Target: the SCP2 domain of ubiquinone biosynthesis accessory factor UbiT from Escherichia coli O6:H1.

Target sequence: LDDGELEFLEGRWLSIHVRDIDLQWFTSVVNGKLVVSQNAQADVSFSADASDLLMIAARKQDPDTLFFQRRLVIEGDTELGLYVKNLMD

Starting nanobody, numbered sequentially along the chain: EVQVVESGGGLVQPGGSLRLSCAASGFSPDSRIRDTGWYRQAPGNQHERVAIIRNDGNTKYPDSVKGRFTISRDNAKNTGYLQMNSLKSEDTAVYYCATLILRTKSSFDPYWGQGTQVTVSS

A model of the two together, with the target as the first chain:
């Protein structure tokens, strides 16, 4: 288990919205453990199509490029958003 | 009004060098430049990222330019730079600067410059 890598989310909520299938969930960290919810107040929101998210996960596409092309949309807390954006790379 | 302006493009012979500049101005004092990226587009092609420098100073380059291009930033001047060395005909394109300028809570909407043409002699 990776200690401290999730501390940036402790008590904070990240929303992920998969636009093309209209799927949304929220993730946070409570006592060092990932928590997923169907409803929360997001501190930062990420939105993308499923195909783009799969390409990021497979390391077939650069998240920064998708972001600058507005295929990956980010809104909310700047420091949290920047950290998550850079972590996806 | 926020402005992002590229400069430094031109005609150069193969093996030559150019330095592109990306000057940002007109943003409010509670905003800061976070990320700066350089992209290029040749006719008929998609935009290709050639460099990015992130808020923490981390840089990334594709293999096609690695070792030849260097991105840097002067925060005091709100200006980013792309040093392009050992230029090849394949580097001919319009080069665009994209700058992420954010407040404490923001929509992450990058500002794009108008583009500057780089032509490596043909």
């Amino acid at each position: 288990l990776d200690d401290g890598e999730l501390e940036f989310l402790e008590g904070r909520w990240l929303s992920i919205h998969v636009r093309d299938i209209d799927l949304q969930w929220f993730t946070s960290v409570v006592n060092g453990k990932l928590v997923v919810s169907q409803n929360a107040q997001a501190d930062v929101s990420f939105s993308a199509d499923a195909s783009d998210l799969l390409m990021i996960a497979a390391r077939k596409q650069d998240p920064d490029t998708l972001f600058f092309q507005r295929r990956l949309v980010i809104e909310g807390d700047t420091e949290l958003g920047l950290y998550v954006k850079n972590l996806m790379d | 009004e926020v402005q992002v302006v590229e400069s430094g493009g031109g005609l150069v012979q193969p093996g030559g060098s150019l330095r592109l500049s990306c000057a940002a101005s007109g943003f409010s004092p509670d905003s800061r430049i976070r990320d700066t990226g350089w992209y290029r587009q040749a006719p008929g092609n998609q935009h290709e990222r050639v460099a990015i420098i992130r808020n923490d100073g981390n840089t990334k380059y594709p293999d096609s330019v690695k070792g030849r291009f260097t991105i840097s930033r002067d925060n005091a001047k709100n200006t980013g730079y792309l040093q392009m060395n050992s230029l090849k005909s394949e580097d001919t394109a319009v080069y665009y600067c994209a700058t992420l300028i954010l407040r404490t809570k923001s929509s992450f909407d990058p500002y794009w410059g108008q583009g500057t043409q780089v032509t490596v002699s043909s």

All structures and outcomes here are computed predictions and may differ from real binding.

## Step 1: K105T

If the binder undergoes K105T, its complex with the target is predicted to form about as readily. Threonine rests against target G76 just as lysine does, suggesting that this CDR3 contact needs neither length nor charge. The starting design remains the running best.

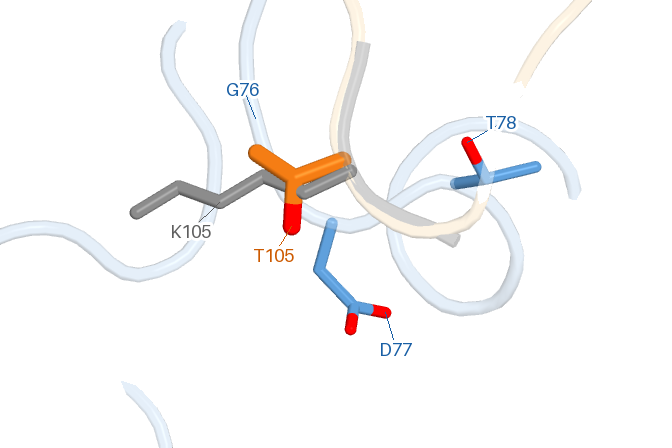
K105T near target G76, D77 and T78, with the old side chain gray, the new one orange and target residues blue. The close-ups each come from a single predicted structure, whose polar contacts are dashed; the text follows the consensus of the predictions, so the two can differ.

## Step 2: R34N, S106T, S107D, F108M

With R34N, S106T, S107D and F108M, predicted binding improves. Flexible M108 keeps the phenylalanine's contacts with the largely hydrophobic patch of target F67, I74, T78 and L82. Backbone hydrogen bonds to target I74 and G76 disappear, and backbone pairing with target T78 shifts from binder T104 to K105. In CDR1, N34 gives up a salt bridge to target E79. These contacts do not clearly explain the gain. All four mutations carry forward.

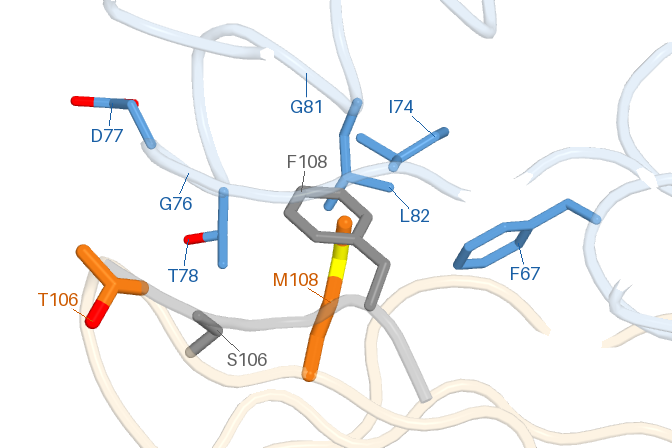
F108M and S106T near target F67, I74, G76, T78 and L82.

## Step 3: D35F, M108Q, P110F

The binding outlook for D35F, M108Q and P110F is strongly negative, with no reliable binding pose predicted. Possible causes are losing the salt bridge from binder D35 to target K85, putting polar glutamine on the hydrophobic patch, and crowding target F68 and R70 with binder F110. None is kept.

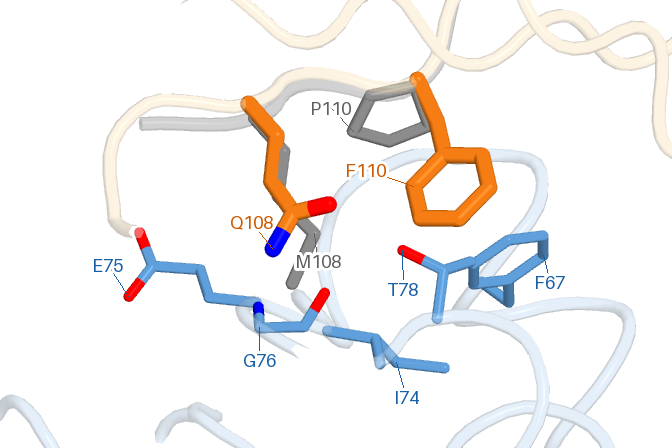
M108Q and P110F near target F67, I74 and T78, with the old binder laid onto the new pose.

## Step 4: L100W, T106N, P110M

Against the running best, L100W, T106N and P110M are predicted to bind worse. Binder W100 hydrogen-bonds to target D64 but leaves F68, M110 trades target R70 for F67, and N106 adds hydrogen bonds to target D77 and T78. Tryptophan may be too bulky here, though its effect is not isolated. The set is dropped.

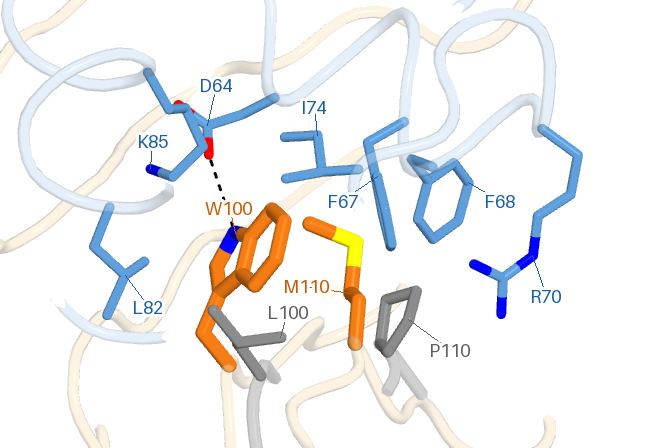
L100W and P110M near target D64, F67, F68 and R70.

## Step 5: R54T, K105L, T106A, D107H

R54T, K105L, T106A and D107H produce far looser predicted binding than the running best. The binder's placement becomes uncertain. In CDR2, R54 normally forms salt bridges with target D64 and D89 and a hydrogen bond with N86. Short, neutral threonine probably cannot replace these, although the CDR3 mutations may contribute. All are discarded.

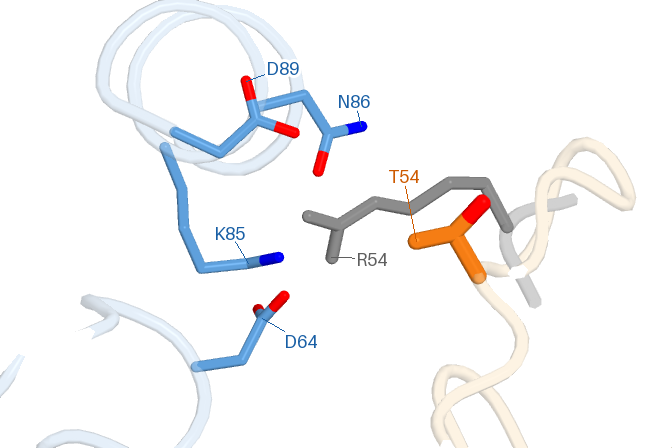
R54T near target D64, K85, N86 and D89.

## Step 6: D35Y

If the binder undergoes D35Y, the complex is expected to form less readily. Tyrosine replaces a like-charge approach to target D64 with a hydrogen bond and reaches F68, but forfeits the salt bridge to target K85. Since other neutral residues would also lose that bridge, the rigid ring may be the particular problem. D35 stays.

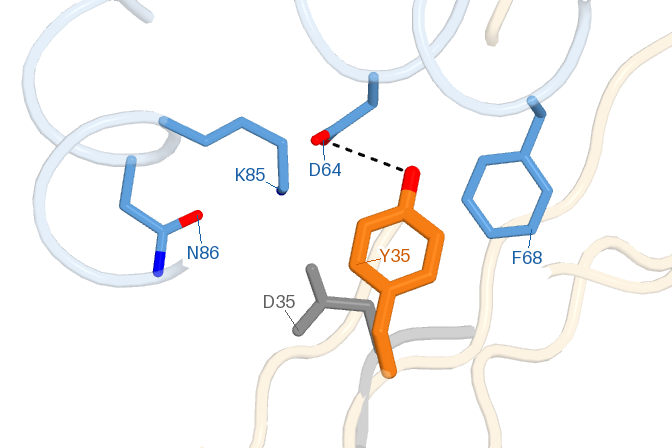
D35Y near target D64, F68 and K85.

## Step 7: I52R

With I52R, predicted binding worsens. This CDR2 residue stops packing against target D64 and forms a salt bridge with D89, while binder R54 loses its own bridge to D64. Another positive charge plausibly disturbs an already basic loop. I52 stays.

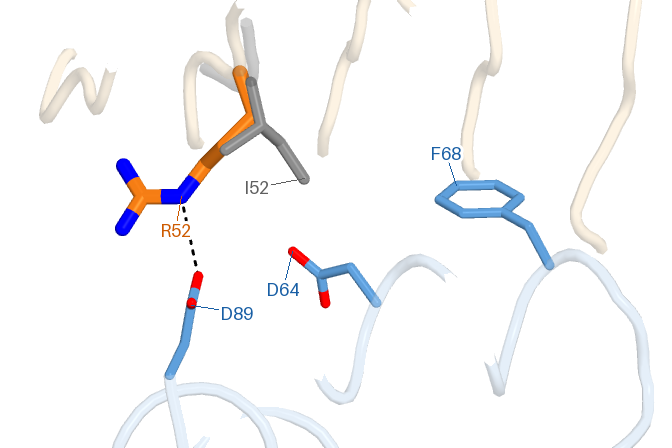
I52R near target D64, F68 and D89.

## Step 8: T36I

The predicted binding outlook for T36I is positive. Neither residue makes steady contact with the target, so the interface offers no explanation. Isoleucine might support CDR1 through packing within the nanobody. T36I joins the running best.

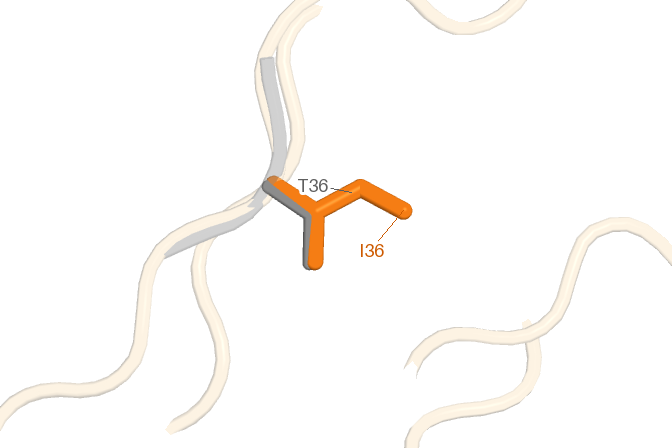
T36I, with no target residue close enough to draw.

## Step 9: L100A

Against the running best, L100A is predicted to be about equivalent. Alanine still touches target F67 but no longer reaches F68 or L82. Meanwhile, binder R32 gains a salt bridge to target E79, N34 meets target L82, and Y39 hydrogen-bonds to target T65, perhaps compensating. L100 stays.

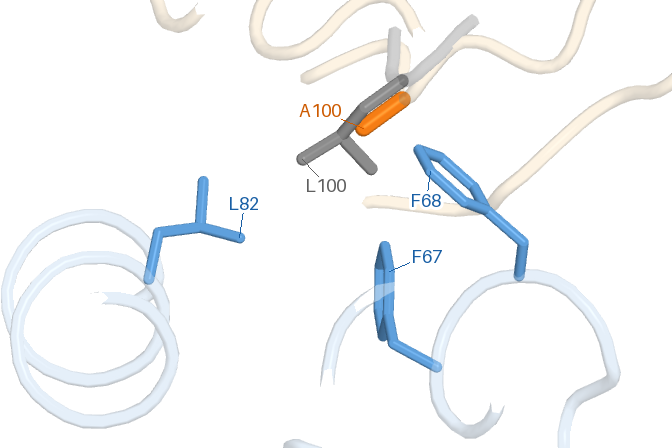
L100A near target F67, F68 and L82.

## Step 10: L100W, D107T, D109Q

L100W, D107T and D109Q produce much looser predicted binding than the running best. Neutral Q109 loses the salt bridge to target R70. Binder W100 extends onto target D64, and R54 loses its bridge to that residue. A new hydrogen bond from T107 to target E75 apparently cannot offset the lost charge pairs or added bulk. The set is dropped.

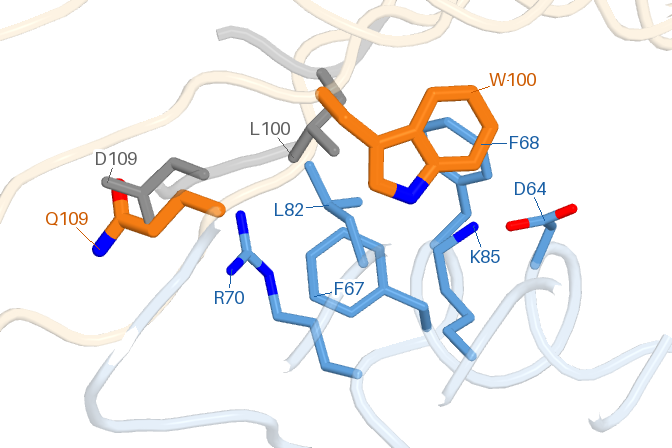
L100W and D109Q near target D64, F67, F68 and R70.

## Step 11: L100N, T104S, P110I

If the binder undergoes L100N, T104S and P110I, the complex is predicted to form more readily. I110 keeps proline's contacts with target F68 and R70 and adds F67, while N100 touches only target F67. S104 gains a backbone hydrogen bond to target T78, and binder R32 pairs with target E79. Isoleucine may suit the aromatic surface, but no mutation is isolated. All three carry forward.

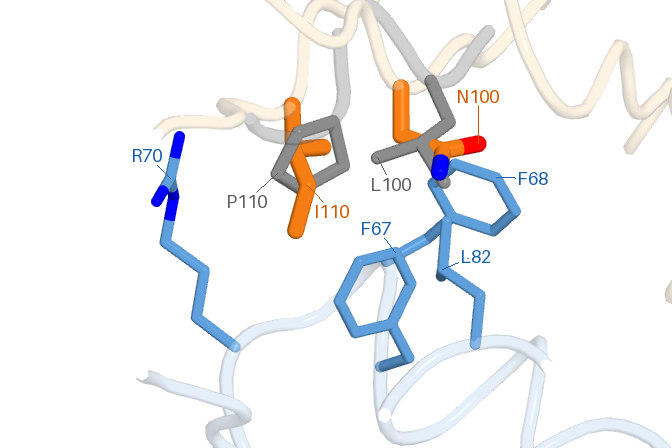
P110I and L100N near target F67, F68, R70 and L82.

## Step 12: S31G, N100L, I110P

With S31G, N100L and I110P, predicted binding holds about level. Leucine regains target F68 and L82, while hydrogen bonds to target R70, T78 and N86 and the salt bridge to E79 are lost. Binder position 31 makes no steady contact. The tie cautions against crediting the previous gain solely to N100 and I110. The running best is unchanged.

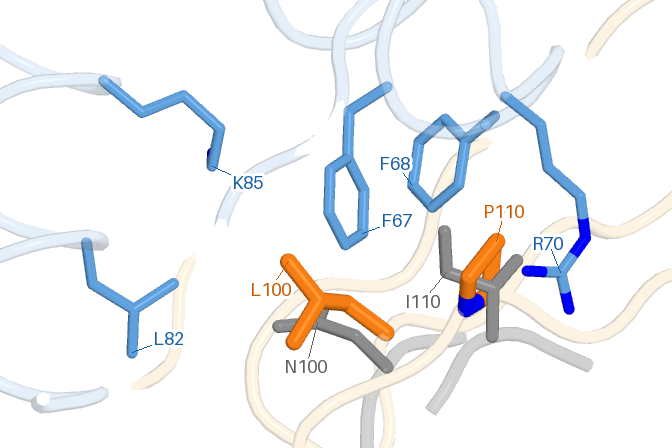
I110P and N100L near target F67, F68, R70 and L82.

## Step 13: R32Y, D35I, N100A

The predicted binding outlook for R32Y, D35I and N100A is roughly neutral. Y32 swaps a salt bridge with target E79 for a hydrogen bond, I35 exchanges charged contacts for target F68 and L82, and A100 still touches target F67. Binder R54 loses its bonds to target D64 and N86, possibly cancelling the added hydrophobic contact. None is kept.

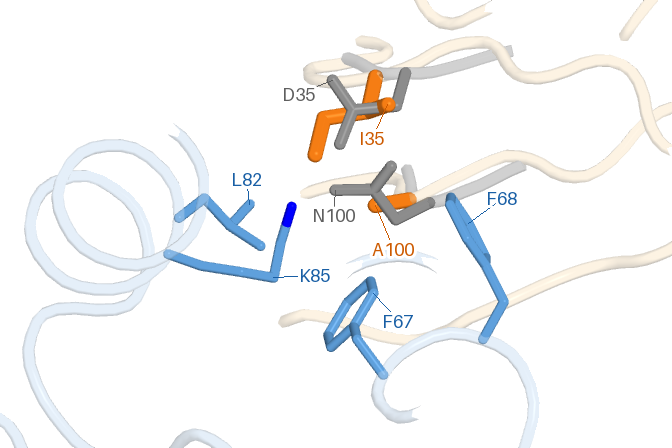
D35I and N100A near target F67, F68, L82 and K85.

## Step 14: R32K, N34V, M108G

Against the running best, R32K, N34V and M108G are predicted to bind slightly worse. K32 and V34 preserve the contacts with target E79 and L82, respectively. Glycine, lacking a side chain, loses methionine's hold on target F67, I74 and L82, a likely source of the small cost. The set is dropped.

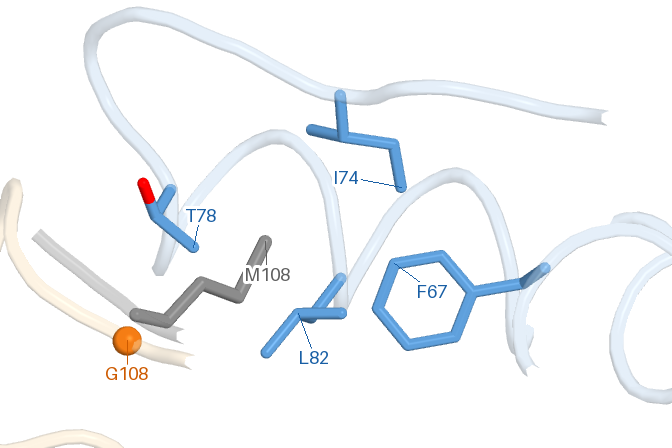
M108G near target F67, I74, T78 and L82.

## Step 15: D30S, R32Y, D35M

D30S, R32Y and D35M produce slightly tighter predicted binding than the running best. M35 sacrifices the salt bridge to target K85 but lies against D64, F67 and F68 without charge repulsion. Y32 only grazes target E79, and S30 has no steady contact. Binder K60 gains salt bridges to target D62 and D64, as R49 loses those to D64 and D89. Methionine's flexibility may help, though it is not tested alone. All three are kept.

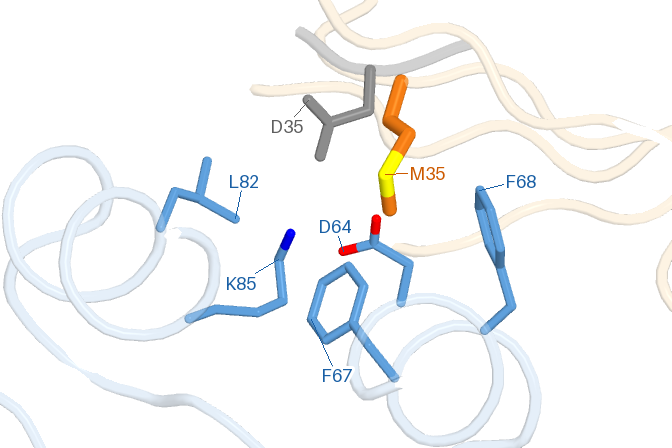
D35M near target D64, F67, F68 and K85.

## What the predictions favor

The overall best design carries D30S, R32Y, R34N, D35M, T36I, L100N, T104S, S106T, S107D, F108M and P110I, and is predicted to bind far better than the start.

Final sequence: EVQVVESGGGLVQPGGSLRLSCAASGFSPSSYINMIGWYRQAPGNQHERVAIIRNDGNTKYPDSVKGRFTISRDNAKNTGYLQMNSLKSEDTAVYYCATNILRSKTDMDIYWGQGTQVTVSS

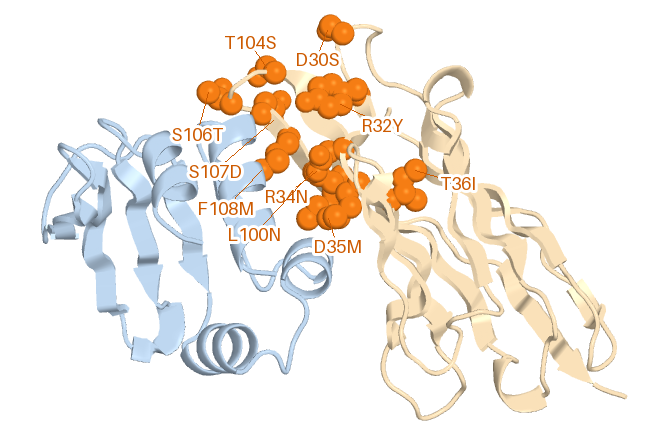
The final complex, with the target pale blue, the binder pale orange and side chains that differ from the start as orange spheres.

The predictions favor hydrophobic cover for target F67 and F68, supplied by binder M35, Y39, A98, M108, I110 and W112, with L102 and M108 covering target T78 and L82. Binder position 100 tolerates leucine, alanine or asparagine, and 110 also accommodates proline. Away from direct contact, isoleucine is favored over threonine at 36.

Around this core, they favor complementary charges: binder R49, R54 and K60 facing the acidic patch of target D62, D64 and D89, and binder D109 facing target R70. Binder positions 104 and 105 contribute backbone hydrogen bonds to target T78.

They disfavor arginine at binder position 52 and tyrosine at 35. On evidence from combined mutations only, they also argue against phenylalanine at 35 or 110, tryptophan at 100, glutamine or glycine at 108, and removing the charge at 54 or 109.